# Designing a minibinder for an Hsp20/alpha crystallin family protein

The target is an Hsp20/alpha crystallin family protein from a Verrucomicrobiota bacterium.

Target sequence: MNESQHSIKKTSAGNMDVATGSSWEPCSDVYVSENKMVINIELAGIRREDLEIAIDGHQLVVSGERPDCGRPVGCSFLVMEIRYGHFCCTFQLPEDYDLGEAVAAYQNGFLKIEVPQVSQSNTKRQILPVAEEK

Starting binder sequence: NIMEKIIKILREAVKTMSPFEAFMLKIALRPILSEMSKQPKSEENKKYKKELEVIYEKAKEKAKEMKLFKIQ

Every complex described here is a computed model, and every binding outcome is a prediction drawn from those models rather than a measurement.

## The binder's tail and the target's strands

The first candidate mutates the binder's Glu35 to Asp and Phe69 to Ile. Glu35, in helix 2, has no steady contact, while Phe69, in the C-terminal tail, lies against the target's Ile53, Ile55 and Ala102 through Ala104. The pair is predicted to boost binding, and this design becomes the template for further mutations. Ile69 keeps those contacts except Ala104, and the binder's Lys67 gains a backbone hydrogen bond to the target's Ile55. A smaller side chain may help the tail settle along the strand, though Asp35, now grazing the target's Ser22, could contribute.

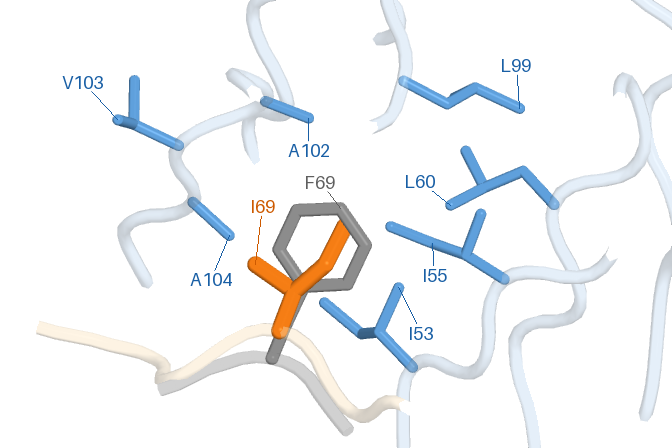
Phe69 to Ile near the target's Ile53, Ile55 and Val103, with the old side chain gray, the new one orange and target residues blue. Throughout, dashed lines are the polar contacts of just the one model drawn; only those that persist from model to model count as bonds in the text.

Next come Ala28 to Lys, Arg30 to Ala and Ile71 to Val. Ala28 has no partner, Arg30 rests on the target's His86, and Ile71 sits among its Arg48, Leu51, Ile53, Ala105 and Tyr106. This candidate is predicted to bind more tightly and takes over as template. Both shortened side chains keep their partners, so their extra bulk seems unnecessary, and Lys28 reaches the target's Ala13.

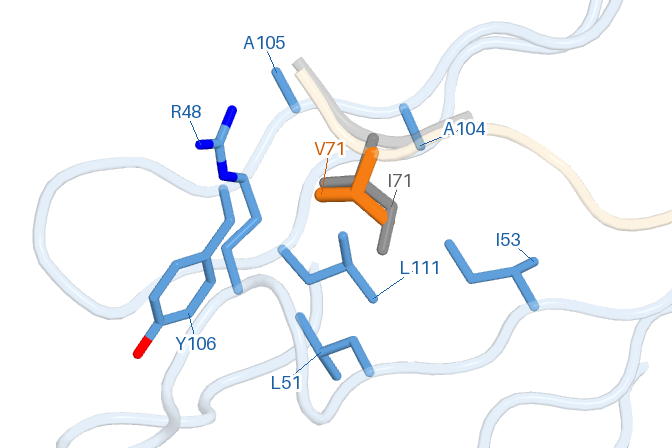
Ile71 to Val among the target's Arg48, Leu51, Ile53 and Tyr106.

Phe20 to Trp, Lys28 to Arg and Ile69 to Phe alter residues touching, respectively, the target's Asp56, Gln59 and Val61; its Ala13; and its Ile53, Ile55 and Val103. Together they are predicted to diminish binding, so the template stays. Trp20 covers more surface, but Arg28 lets go of Ala13 and the backbone bond at binder position 67 disappears. The returning ring at 69 may be displacing the tail.

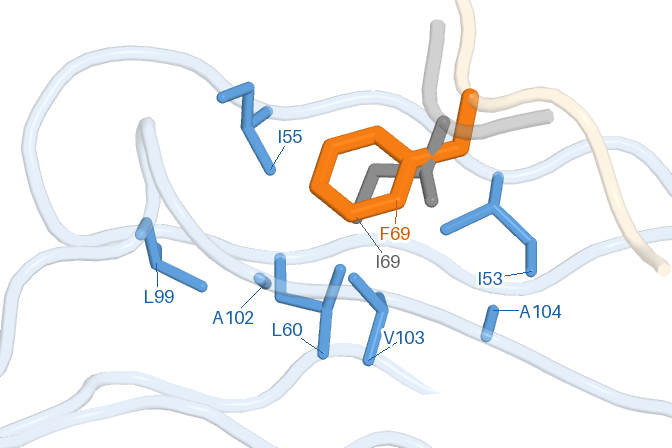
Ile69 to Phe beside the target's Ile53, Ile55, Ala102 and Ala104.

Another candidate combines Leu10 to Ile, Ser34 to Asn, Val71 to Trp and Gln72 to Tyr. Leu10 and Ser34 only brush the target, Val71 fills the pocket by the target's Leu51, and Gln72 makes backbone bonds to its Ala104 and Tyr106. It is predicted to bind more weakly and is set aside. Trp71 reaches the target's Leu111, but the backbone bonds to Tyr106 and Ile55 are lost, suggesting that the added bulk disturbs strand pairing.

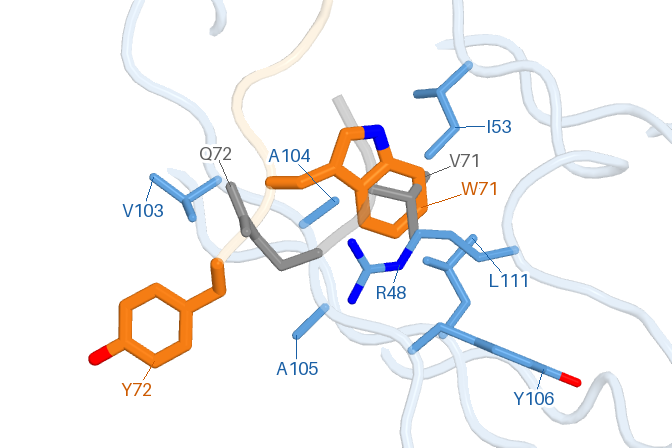
Val71 to Trp and Gln72 to Tyr near the target's Ile53, Ala104, Tyr106 and Leu111.

## The helices and the start of the tail

Met24 to Lys, Ile27 to Val and Leu68 to Arg replace hydrophobic residues lying on the target's Val61, its Ser63 and Cys88, and its Ala54, respectively. The set is predicted to boost binding and is carried forward. Lys24 and Val27 retain their contacts, while Arg68 forms a salt bridge with the target's Glu52. That charge pairing is a plausible source of the gain, as is the binder's Phe20 spreading onto the target's Ala54 and Ile55.

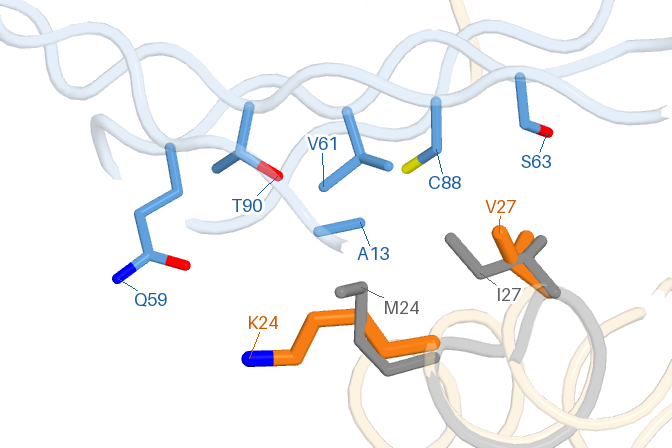
Ile27 to Val and Met24 to Lys near the target's Val61, Ser63 and Cys88.

The following candidate carries Ile6 to Met, Ile9 to Arg and Lys67 to Gln. Neither isoleucine, both in helix 1, engages the target steadily; Lys67 pairs with its Ile55. Predicted to bind more tightly, this becomes the template. Met6 meets the target's Val18, Arg9 hydrogen-bonds to the backbone of its Asp17, and Gln67 behaves like the lysine. The likely benefit is that helix 1 now holds the target's N-terminal loop.

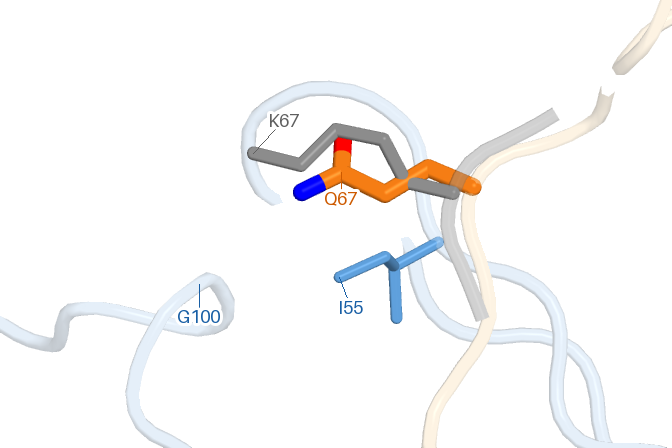
Lys67 to Gln beside the target's Ile55 and Gly100.

With Leu25 to Met, Ser34 to Leu and Gln67 to Glu, the old residues respectively touch the target's Met16, skim its His86 and pair with its Ile55. The combination is predicted to diminish binding sharply and is dropped. Met25 leaves Met16, but Leu34 and Glu67 keep the old contacts. The added negative charge may be unwelcome on a strand carrying the target's Asp56, though the contacts do not explain so large a loss.

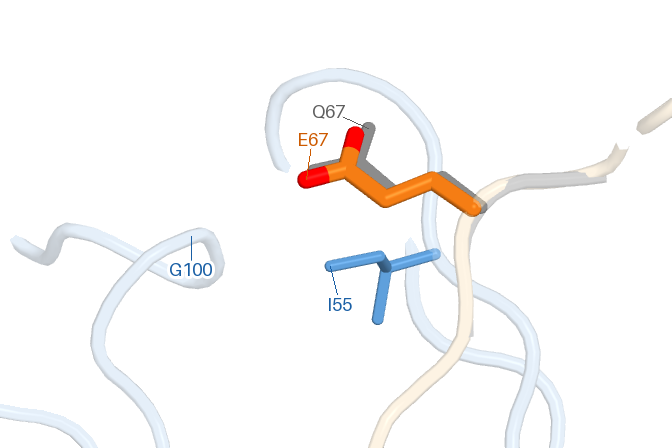
Gln67 to Glu beside the target's Ile55 and Gly100.

Then Arg9 to Lys, Phe23 to Tyr, Leu29 to Ala and Gln72 to Ala arrive together. Arg9 holds the target's Asp17, Phe23 covers its Glu52, Ala54 and Val61, Leu29 grazes its Val18, and Gln72 touches its Arg48 and Ala104 through Tyr106. This design is predicted to bind much more weakly and goes no further. Lys9 gains a salt bridge to Asp17 and Tyr23 a hydrogen bond to the target's Ser63, but Ala29 loses contact and Ala72 gives up Arg48 and Ala105. Lost packing, or the cost of burying a hydroxyl, may outweigh the new bonds.

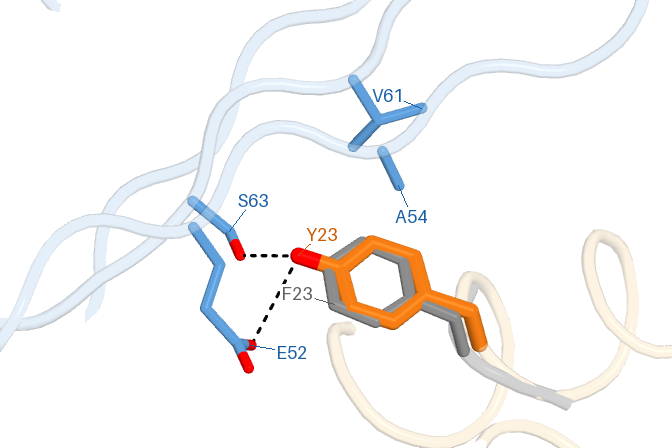
Phe23 to Tyr over the target's Glu52, Ala54, Val61 and Ser63.

## Along the target's Ile53 to Ile55

Lys28 to Ser and Leu29 to Ile, both at residues near the target's Val18, accompany Ile69 to Phe, in the hydrophobic patch by its Ile53 and Ile55. The candidate is predicted to bind far more weakly, leaving the template unchanged. Phe69 loses the target's Val103 and Ala104, and the binder's Gln67 comes off Ile55 entirely. The backbone bond at 67 has now vanished both times phenylalanine has returned, which implicates the ring without isolating it.

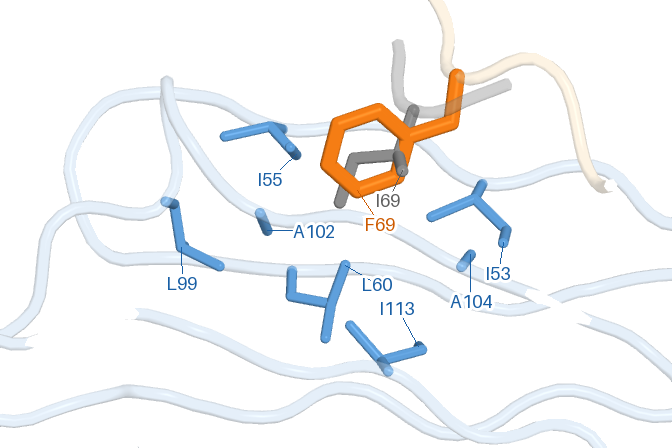
Ile69 to Phe near the target's Ile53, Ile55 and Ala102.

Of the residues changed by Met36 to Leu, Lys41 to Pro, Lys58 to Ile and Met66 to Ala, only Met66 touches the target, at Ala54. These mutations are predicted to boost binding and give a new template. None of the new side chains makes steady contact, but the binder's Arg68 now lies on Ala54. Trimming Met66 may make room for it, or the other changes may steady the binder's fold.

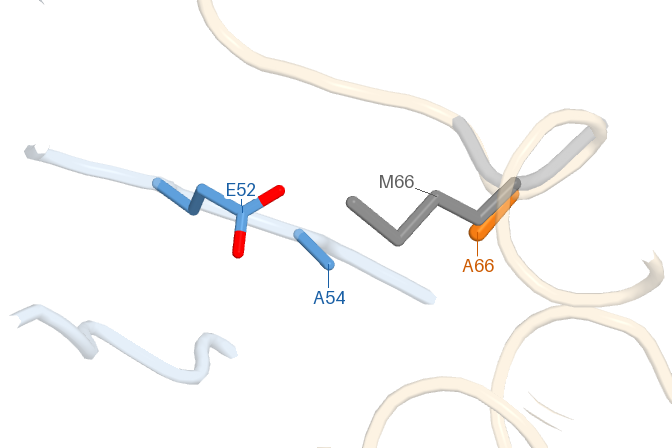
Met66 to Ala near the target's Glu52 and Ala54.

## The patch around the target's Val61

Phe20 to Met and Phe23 to Asp replace the two rings flanking the target's Val61, while Gln67 to Ile and Val71 to Ile change tail residues at its Ile55 and Leu51. They are predicted to diminish binding severely and are not kept. The tail retains its contacts at both positions, but Met20 loses the target's Gln59, and Asp23 trades hydrophobic packing for a negative charge beside its Glu52. That repulsion is the likeliest cause.

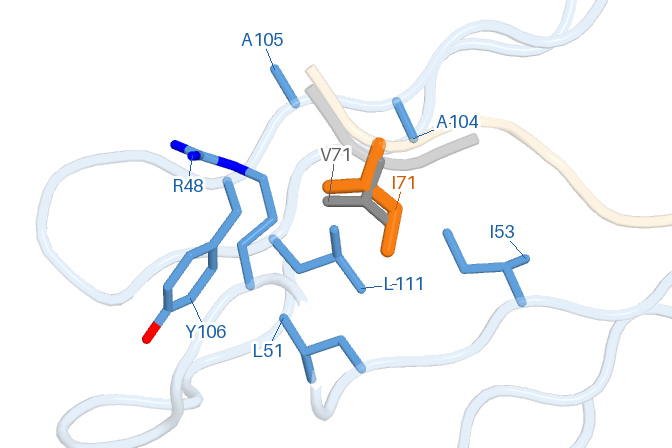
Val71 to Ile among the target's Leu51, Ile53, Ala105 and Leu111.

A different candidate takes Phe20 to Ser, Pro31 to Gln and Val71 to Ile. Phe20 spans the target's Ala54 through Asp56, Gln59 and Val61; Pro31 touches its Gly21, Ser23 and His86; Val71 occupies the Leu51 pocket. Again the design is predicted to bind much more weakly and is discarded. Ser20 reaches only Asp56, and its hydrogen bond there probably cannot replace a buried ring. Gln31 also loses Gly21, whereas Ile71 adds the target's Ala105.

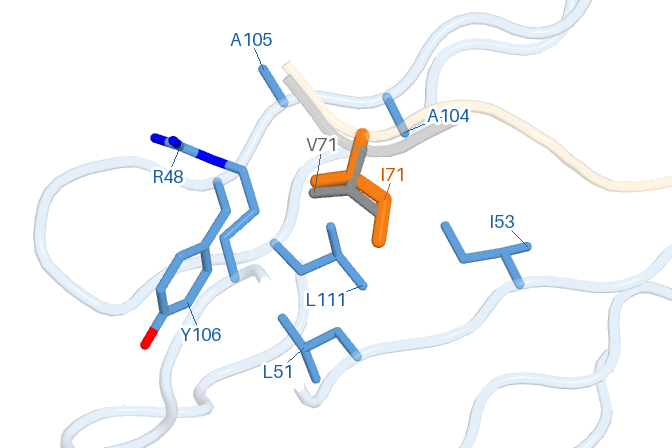
Val71 to Ile beside the target's Arg48, Leu51, Ala105 and Tyr106.

Phe20 to Tyr changes that same broadly packed ring, alongside Leu29 to Ile, which has no steady partner in this template. Predicted binding is about the same, and the template stands. Tyr20 preserves every contact and hydrogen-bonds to the target's Gln59, suggesting that this position tolerates a hydroxyl but gains little from it.

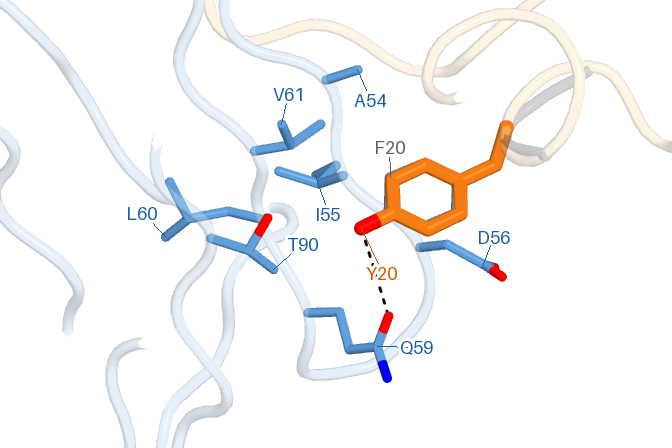
Phe20 to Tyr against the target's Ala54, Asp56, Gln59 and Val61.

## The edges of the interface

Ile2 to Pro, Ala30 to Asp and Gln67 to Lys affect a residue without contacts, one on the target's His86 and one paired with its Ile55. They are predicted to leave binding essentially unchanged and are not adopted. Asp30 and Lys67 keep their partners. The binder's Arg9 loses a salt bridge to the target's Asp17, and its Leu25 and Gln72 release the target's Met16 and Arg48, so these contacts may be individually dispensable.

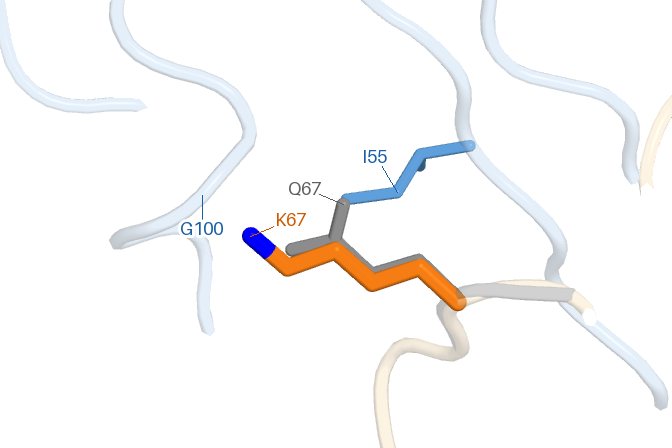
Gln67 to Lys beside the target's Ile55 and Gly100.

In the candidate with Leu25 to Ile, Asp35 to Pro and Arg68 to Lys, the outgoing residues respectively touch the target's Met16, hydrogen-bond to its Ser22 and form a salt bridge with its Glu52. This one is predicted to bind more weakly, so the template remains. Ile25 and Lys68 maintain those interactions, but Pro35 loses Ser22 and the binder's Pro31 leaves the target's Ser23. Proline, unable to replace the aspartate's bonds and liable to distort a helix, is the main suspect.

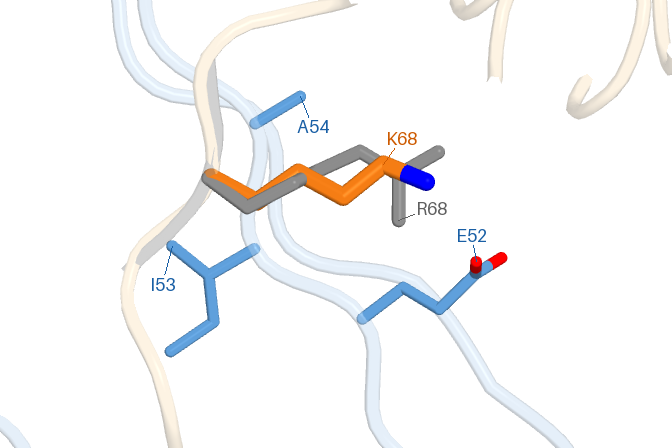
Arg68 to Lys near the target's Glu52, Ile53 and Ala54.

Ile2 to Pro and Gln67 to Lys return with Lys28 to Ala. Ile2 makes no contact, Gln67 pairs with the target's Ile55, and Lys28 hydrogen-bonds to the backbone of its Ala13. Predicted binding holds level, and the template is retained. Lys67 keeps the backbone pairing and Ala28 rests on the target's Val18, so the bond to Ala13 seems replaceable.

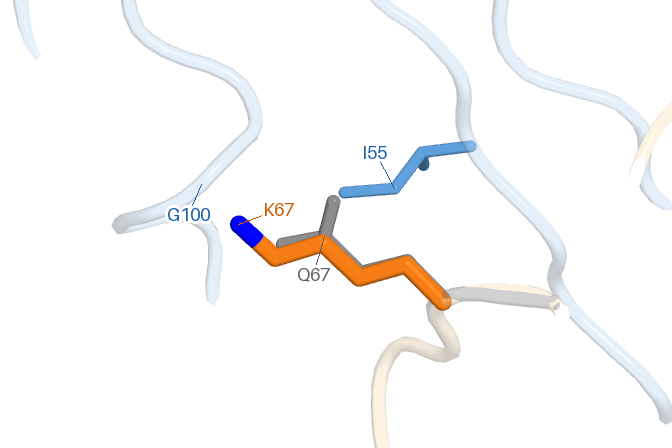
Gln67 to Lys next to the target's Ile55 and Gly100.

## The whole interface

The best design is the template established by Met36 to Leu, Lys41 to Pro, Lys58 to Ile and Met66 to Ala, which includes all earlier accepted mutations. It is predicted to bind far more tightly than the starting binder, with a confidently modeled interface.

Final binder sequence: NIMEKMIKRLREAVKTMSPFEAFKLKVKLAPILSDLSKQPPSEENKKYKKELEVIYEIAKEKAKEAQRIKVQ

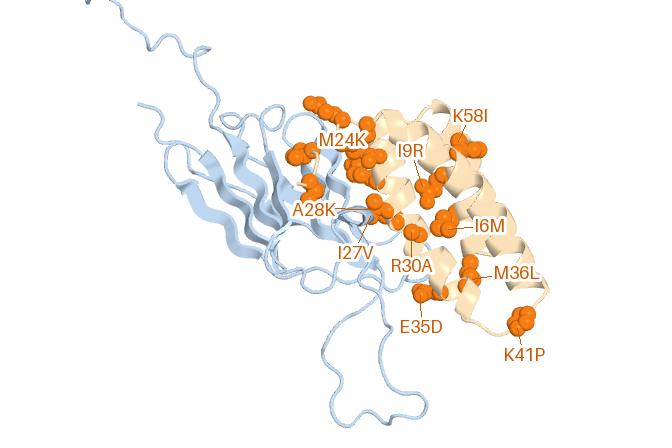
The final complex, with the target pale blue, the binder pale orange and side chains that differ from the start as orange spheres.

Because mutations came in groups, single-position preferences are inferences. The predictions favor a tail whose backbone pairs with the target's Ile55, Ile53, Ala104 and Tyr106, with compact hydrophobic side chains at binder positions 69 and 71 (Ile and Val) and Gln or Lys at 67. On helix 2 they favor Phe or Tyr at 20 and Phe at 23, covering the target's Ala54 and Val61. The binder's Lys26 and Arg68 supply positive charge for the target's Glu52, while its Met6, Arg9, Pro31 and Asp35 hold the target's N-terminal loop.

The modeled results argue against bulky rings in the tail, loss of the ring at 20, negative charge at 23 and possibly 67, and proline at 35. Extra contacts seem to help little when they cost the tail its backbone pairing.